# A minibinder for a Spirosoma LytTR family regulator

The target is a LytTR family transcriptional regulator from Spirosoma, possibly a single domain of it.

Target sequence: MKRINLTSQSDAIDYLSSSSNYTTIYCTDHTNWLLAKTLKACLAELPGFVRIHRQYAVNLRYIVKVRLVAPKTAEVLVGNVWLPVSRRLFREVDQKLGITQPNPNRGRWHYMDLQPDQPVRAERV

Starting binder: GLPDGEESPEEIAENKAFARERVESAKKLFSKAQFEAYLAEKWPYLLFDFGDNEAELRAMVREVIAQ

The predicted pose of the binder on its target:
């Protein structure tokens, strides 16, 4: 029986979704794979991923945006889908993405303020 | 275990300590105008770490400014 090698395929994976004892792998080419593995077991093979929710883990490389939704719920955009970030995991997500970092790693990570009435910020000395 | 449910007292304290560190770093790095812009831009995320306790967040920011 053939086994998918998650580590070697990591660049082709957008995110993982968990249901019961199964994990669905959502790939960048819009295919998906169902594995009889827990999300925890899958993540052990995927060091470039971050768990954002009980049911979701995302590839850090493919996070496009972060937003806050009322009431104080965070979401991340991966591929073309918004996924929820649990409150308990937000600090870890911020640590990895630099959302509140005062001097972001000079254009490597783009985090947009998605509040409708907030203007684009200009840097000032 | 799996991250679900309410945060522990230690997790709450760690979130607040993390937010304080970010504000302290911003205060050190930025001019006054840049620091105010940082706080305005990042306020919702900092408040998220403070469990929506805006009074406590404002008190922490005042402490950092007074340093």
């Amino acid at each position: 029986m053939k086994r998918i090698n998650l580590t070697s395929q990591s660049d082709a994976i957008d995110y993982l979704s968990s249901s019961s004892n199964y994990t669905t792998i959502y790939c960048t080419d819009h295919t998906n794979w169902l594995l009889a593995k827990t999300l925890k077991a899958c993540l052990a093979e995927l060091p470039g991923f971050v768990r954002i929710h009980r049911q979701y883990a995302v590839n850090l490389r493919y996070i496009v945006k972060v937003r806050l939704v009322a009431p104080k719920t965070a979401e991340v955009l991966v591929g073309n889908v918004w996924l929820p970030v649990s409150r308990r995991l937000f600090r870890e997500v911020d640590q990895k993405l630099g959302i509140t970092q005062p001097n972001p790693n000079r254009g490597r990570w783009h985090y947009m303020d998605l509040q409708p009435d907030q203007p684009v910020r200009a840097e000032r000395v | 275990g799996l991250p679900d449910g309410e945060e522990s007292p230690e997790e709450i304290a760690e979130n607040k300590a993390f937010a304080r560190e970010r504000v302290e770093s911003a205060k050190k790095l930025f001019s006054k105008a840049q620091f105010e812009a940082y706080l305005a831009e990042k306020w919702p995320y900092l408040l998220f770490d403070f469990g929506d306790n805006e009074a406590e967040l404002r008190a922490m920011v005042r402490e950092v400014i007074a340093q």

Every structure and binding effect here is a computer prediction, presumably a sensible estimate but never a measurement.

## Around the target's Thr100–Pro102 loop

Problem: Tyr38, in the binder's second helix, hydrogen-bonds to the backbone of target Thr100 and rests against Thr100 and Pro102. What does the swap Tyr38→Trp do?

Solution: Predicted binding is about unchanged, so the starting design remains the template, the best design so far and the basis of the next step. Tryptophan keeps only the Pro102 contact, suggesting that the hydrogen bond is dispensable if a large ring remains.

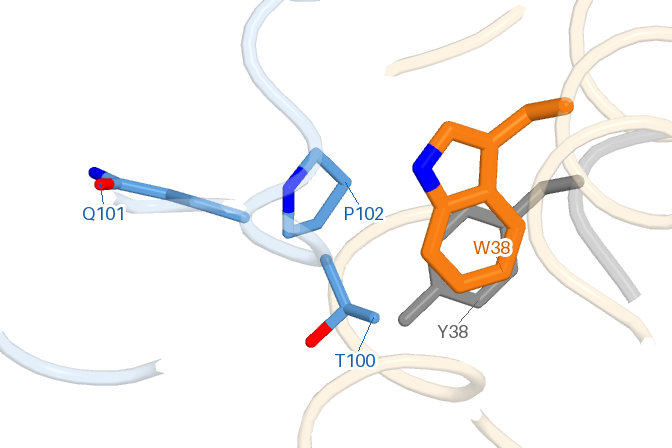
Tyr38→Trp beside target Thr100, Gln101 and Pro102, with the old side chain gray, the new one orange and target residues blue. Dashes in these pictures mark polar contacts in a single prediction; the text goes by what most predictions agree on, which may be fewer bonds.

Problem: Binder Phe30, in the loop after the first helix, also leans on target Pro102. How does Phe30→Asn fare?

Solution: The variant is predicted to bind far more weakly and cannot be placed reliably on the target. Aromatic rings stack well against proline, and a small polar amide is probably a poor substitute.

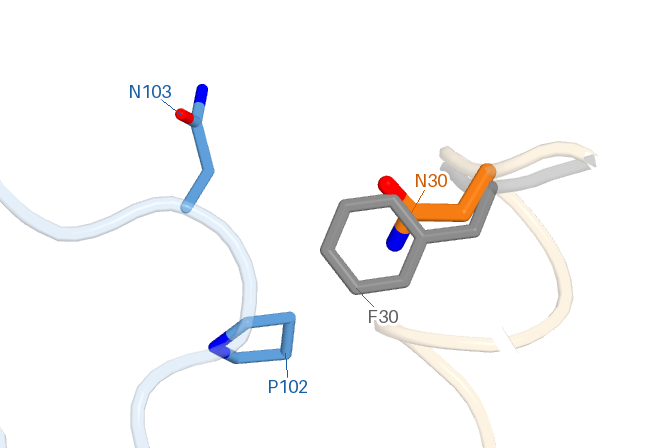
Phe30→Asn, overlaid on the template's pose, near target Pro102 and Asn103.

Problem: Phe50, in the binder's second helix, has no lasting contact with the target. What follows from Phe50→Gln?

Solution: This design is predicted to bind better and becomes the template. Gln50 makes no lasting contact either, so the contacts do not explain the gain.

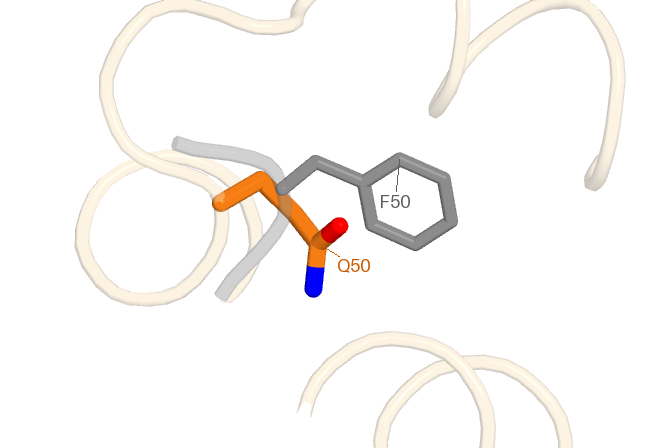
Phe50→Gln, with no target residue near enough to draw.

## The binder's opening loop and helices

Problem: Asp4, in the binder's opening loop, forms a salt bridge with target Arg54. Arg22, in the first helix, hydrogen-bonds to target Thr100 and lies along Thr100 and Gln101. What happens with Asp4→Thr + Arg22→Leu?

Solution: The pair is predicted to bind much worse, with no dependable placement. Threonine cannot form the salt bridge and leucine cannot form the hydrogen bond, but this step cannot separate their effects.

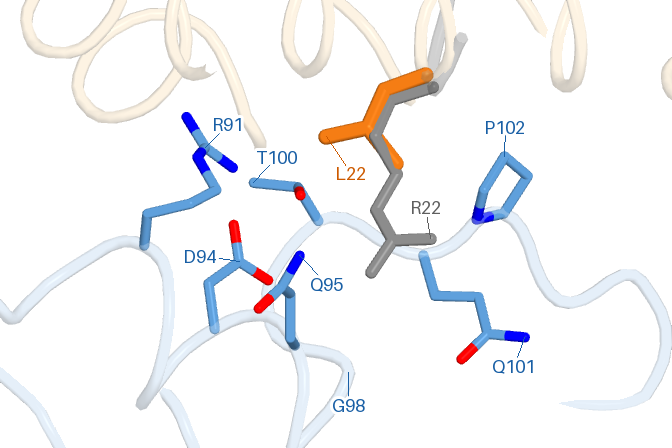
Arg22→Leu, overlaid on the template's pose, near target Asp94, Thr100 and Gln101.

Problem: Glu41, in the binder's second helix, forms a salt bridge with target Arg106. What is the effect of Glu41→Tyr?

Solution: The variant is predicted to bind far more weakly, and its position is uncertain. Losing the charge pair may contribute, though that pairing is not seen in the starting design and may not be the whole explanation.

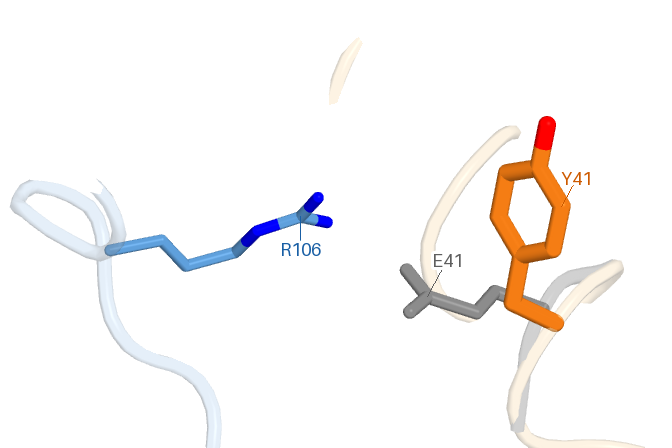
Glu41→Tyr, overlaid on the template's pose, beside target Arg106.

Problem: Phe18, in the binder's first helix, lies across target Arg91, Asp94 and Gln95. How does Phe18→Ile compare?

Solution: With isoleucine the design is predicted to bind much worse and finds no convincing fit. Hydrophobicity alone seems insufficient: a flat ring can probably cover these helical side chains as a shorter, branched group cannot.

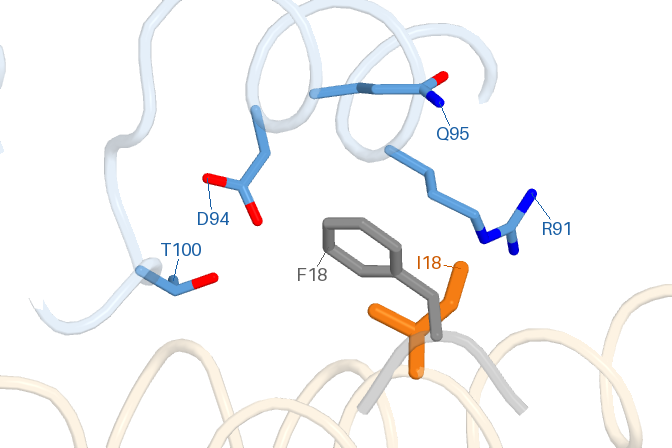
Phe18→Ile near target Arg91, Asp94, Gln95 and Thr100.

Problem: Glu7, in the binder's opening loop, touches target Arg88, while Phe18 covers target Arg91, Asp94 and Gln95. What comes of Glu7→Tyr + Phe18→Ala?

Solution: Together they give a design predicted to bind far worse. Tyr7 lies against Arg87 and Arg88 and hydrogen-bonds to their backbone, but Ala18 only grazes Arg91. Given the isoleucine result, the missing ring is the likelier cause, although neither swap is isolated.

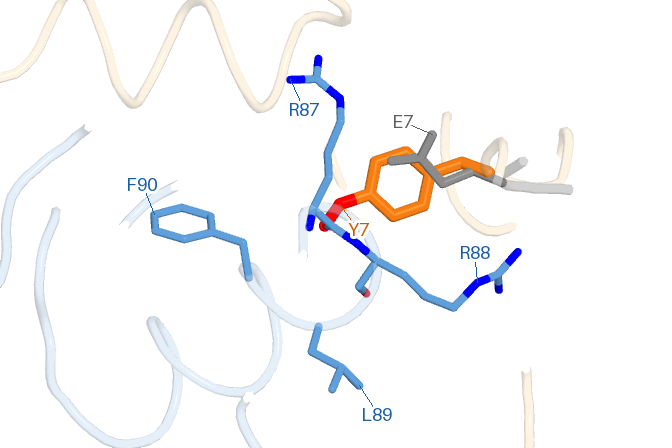
Glu7→Tyr beside target Arg87, Arg88, Leu89 and Phe90.

## The face around the target's Phe90

Problem: Ser25, in the binder's first helix, brushes target Pro102. Tyr45, in the second, sits against target Leu68, Phe90 and Ile99. What do you expect from Ser25→Gly + Tyr45→Asn?

Solution: This variant is predicted to bind far more weakly, without a trustworthy placement. Asparagine is small and polar for such a hydrophobic patch, and glycine can loosen a helix, so either could be responsible.

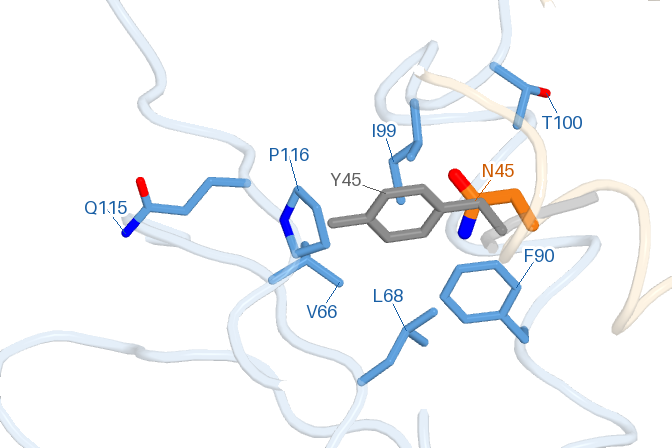
Tyr45→Asn, overlaid on the template's pose, near target Leu68, Phe90, Ile99 and Thr100.

Problem: Leu2, near the binder's N-terminus, contacts target Arg51 and Leu89, and Leu46, in the second helix, contacts target Thr100. How does Leu2→Val + Leu46→Tyr fare?

Solution: The design is predicted to bind much worse, and where it sits is unclear. Valine may lack reach, or tyrosine may crowd the space beside Thr100.

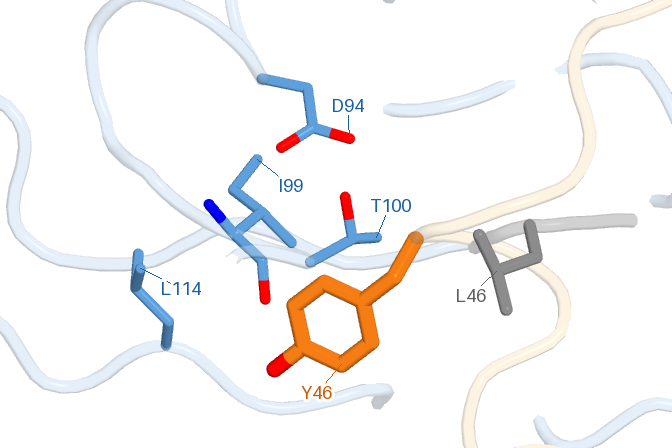
Leu46→Tyr, overlaid on the template's pose, near target Asp94, Ile99, Thr100 and Leu114.

Problem: Binder Phe18 covers target Arg91, Asp94 and Gln95, while binder Tyr38 meets target Pro102 and hydrogen-bonds to the Thr100 backbone. What does Phe18→Gln + Tyr38→Trp do?

Solution: No reliable arrangement emerges for this pair, which is predicted to bind far worse. Trp38 alone was neutral in the starting design, so suspicion falls on the loss of the ring at position 18.

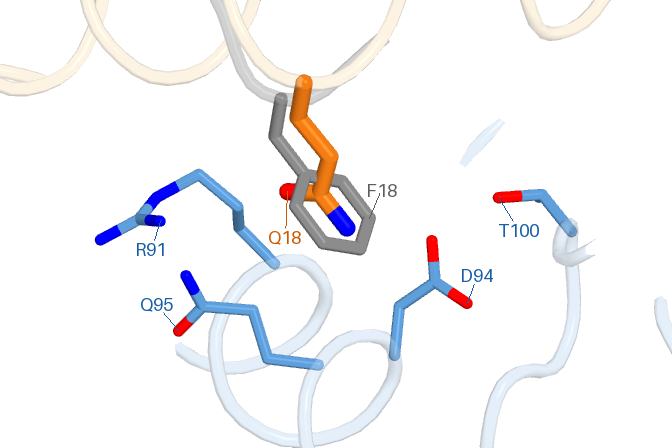
Phe18→Gln near target Arg91, Asp94, Gln95 and Thr100.

Problem: Binder Leu2 contacts target Arg51 and Leu89. Phe48, in the second helix, nestles among target Leu68, Pro71 through Ala74, Arg87 and Phe90. What follows from Leu2→Glu + Phe48→Asp?

Solution: The binder is predicted to bind far more weakly, and it shifts on the target. Glu2 only skims Arg88, Asp48 only skims Lys72, and binder Asp4 parts from Arg54. Both swaps trade a hydrophobic group for a charge; emptying the broad Phe48 site plausibly costs more, despite the positive residues nearby.

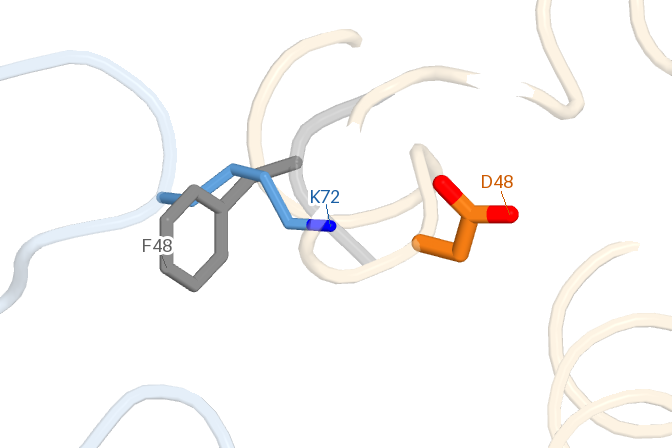
Phe48→Asp beside target Lys72, with the old binder overlaid on the new pose.

Problem: Binder Phe18 lies over target Arg91, Asp94 and Gln95, and binder Tyr45 over target Leu68, Phe90 and Ile99. What is the result of Phe18→Asp + Tyr45→Trp?

Solution: The combination is predicted to bind much worse and has no well-defined position. Asp18 removes the ring and brings a negative charge near Asp94, which could suffice, so little can be concluded here about Trp45.

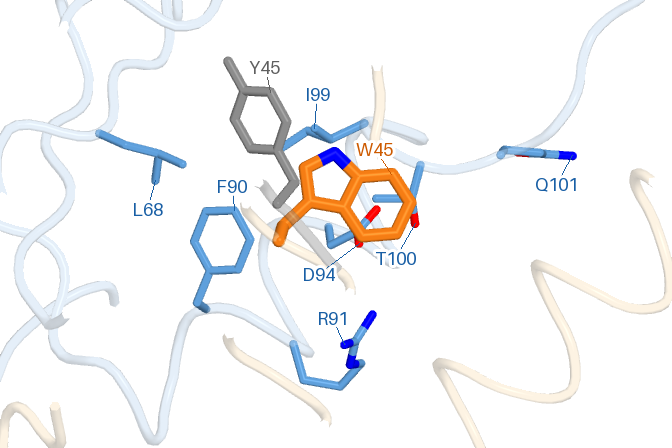
Tyr45→Trp, overlaid on the template's pose, near target Leu68, Phe90, Ile99 and Thr100.

## From the target's Arg87 to Thr100

Problem: Asp49, in the binder's second helix, makes slight contact with target Arg91, and Gly51, in the following loop, with target Arg87. What happens with Asp49→Tyr + Gly51→Glu?

Solution: The new design is predicted to bind more tightly, and both swaps enter the template. Tyr49 settles against Phe90, Arg91 and Asp94 and hydrogen-bonds to Asp94, while Glu51 forms salt bridges with target Lys72 and Arg87. The swap at 49 also removes a negative charge that lay near Asp94 in the starting design. Both changes suit their surroundings, and the credit cannot be divided.

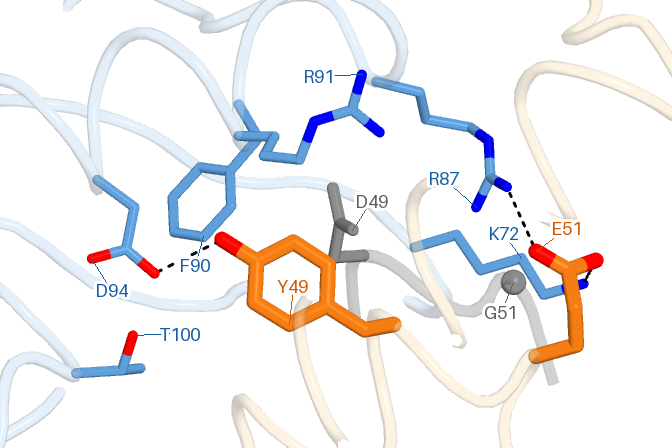
Asp49→Tyr + Gly51→Glu among target Lys72, Arg87, Phe90, Arg91 and Asp94.

Problem: Binder Arg22 hydrogen-bonds to target Thr100 and lies along Thr100 and Gln101. What does Arg22→Leu do by itself?

Solution: It yields a design predicted to bind far more weakly. Leucine still touches both residues but makes no hydrogen bond, and binder Phe18 loses contact with target Asp94. The position seems to need arginine's polar tip or charge, which could also account for the earlier result with Asp4→Thr + Arg22→Leu.

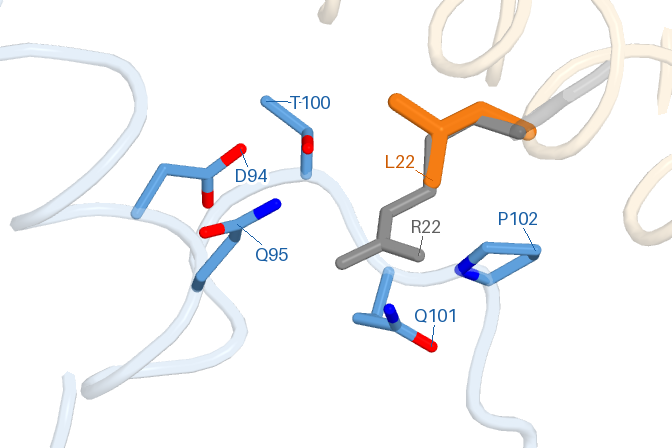
Arg22→Leu near target Asp94, Gln95, Thr100, Gln101 and Pro102.

Problem: Lys42, in the binder's second helix, hydrogen-bonds to the backbone of target Ile99 and touches Thr100. Binder Tyr45 contacts target Leu68, Phe90, Ile99, Thr100 and Leu114. How does Lys42→Glu + Tyr45→Trp compare?

Solution: The variant is predicted to bind far worse. Trp45 gives up Leu114 but reaches target Arg67 and Ala74, whereas Glu42 loses the hydrogen bond and scarcely meets Thr100. Glutamate cannot donate to a backbone carbonyl as lysine can, which may explain the drop, though tryptophan's bulk could also contribute.

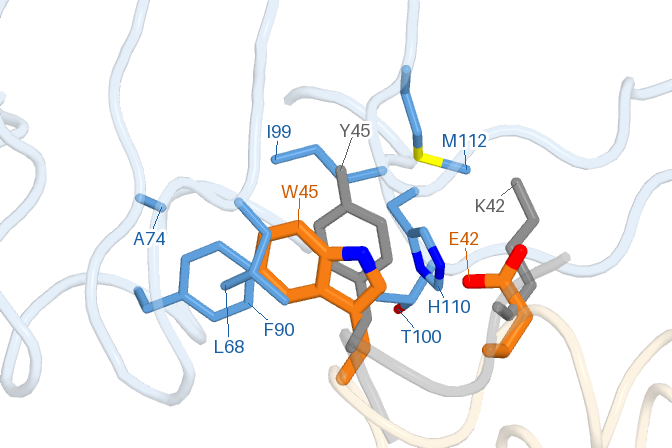
Lys42→Glu + Tyr45→Trp near target Leu68, Ala74, Phe90, Ile99 and Thr100.

Problem: In the binder's opening loop, Asp4 now simply rests against target Arg54. What comes of Asp4→Pro?

Solution: The design is predicted to bind about as well as the template, which stays in place. Pro4 has no lasting target contact, so the Arg54 contact appears to contribute little.

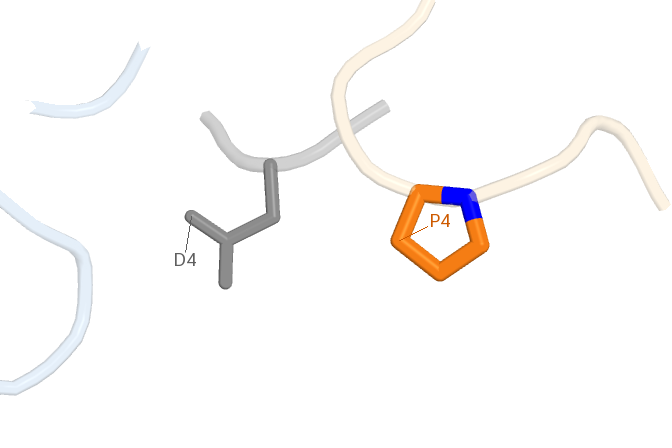
Asp4→Pro, with the old binder overlaid on the new pose and no target residue near enough to draw.

Problem: Glu11, in the binder's first helix, forms a salt bridge with target Arg88. Binder Tyr49 lies against target Phe90, Arg91 and Asp94, hydrogen-bonding to the last. What is the effect of Glu11→Pro + Tyr49→Asn?

Solution: This pair is predicted to bind worse, and the binder changes position. Pro11 loses the salt bridge, Asn49 only brushes Arg87 and Phe90, and binder Glu7 no longer pairs with Arg87. The lost ring, the lost charge or proline's strain on the helix could each play a part.

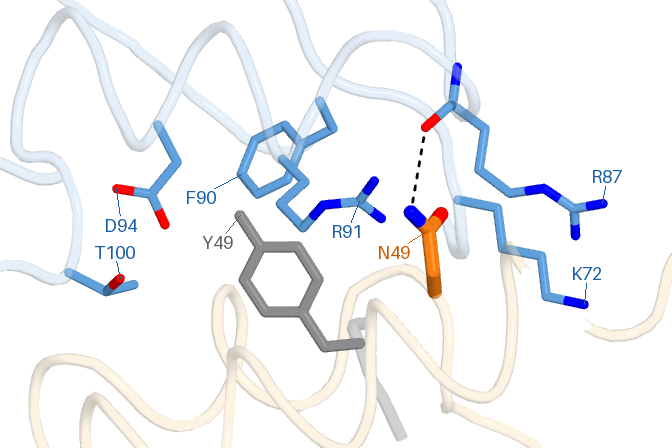
Tyr49→Asn near target Arg87, Phe90, Arg91 and Asp94.

## The whole interface

The best design carries Asp49→Tyr + Phe50→Gln + Gly51→Glu. It is predicted to bind far better than the starting design, and its interface is modelled with confidence.

Final binder: GLPDGEESPEEIAENKAFARERVESAKKLFSKAQFEAYLAEKWPYLLFYQEDNEAELRAMVREVIAQ

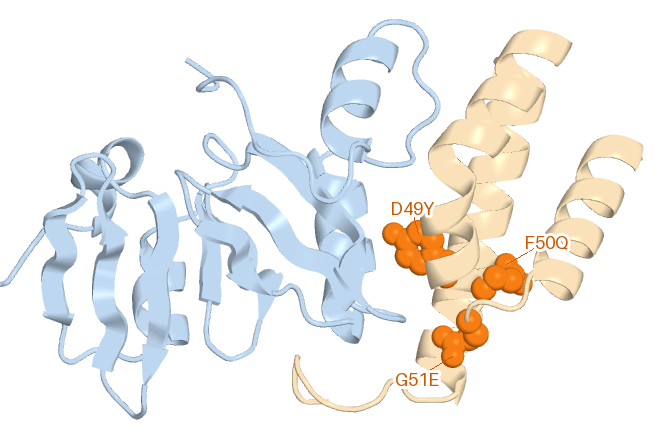
The final complex, with the target pale blue, the binder pale orange and the side chains that differ from the start as orange spheres.

The predictions favor aromatic side chains at the heart of the binder's interface: Phe18 across target Arg91, Asp94 and Gln95, and Phe30 against target Pro102. Single swaps support both. Paired swaps suggest the same for Tyr45, Phe48 and Tyr49 around target Phe90, with the first two also covering Leu68.

Along the target's Ile99–Thr100 loop, the predictions favor long, positive hydrogen-bond donors, clearly at binder Arg22 and more tentatively at Lys42. Acidic side chains appear to suit the target's basic edges, with Glu51 facing Lys72 and Arg87, Glu11 facing Arg88, and Glu41 facing Arg106 in some models. Glutamine is preferred over phenylalanine at binder position 50 for reasons the contacts leave open, while position 4 tolerates proline and position 38 tryptophan.

The changes to avoid, on these predictions, are shrinking or charging the central rings, replacing Arg22 with leucine or Glu41 with tyrosine, and probably placing an acid beside the target's Asp94.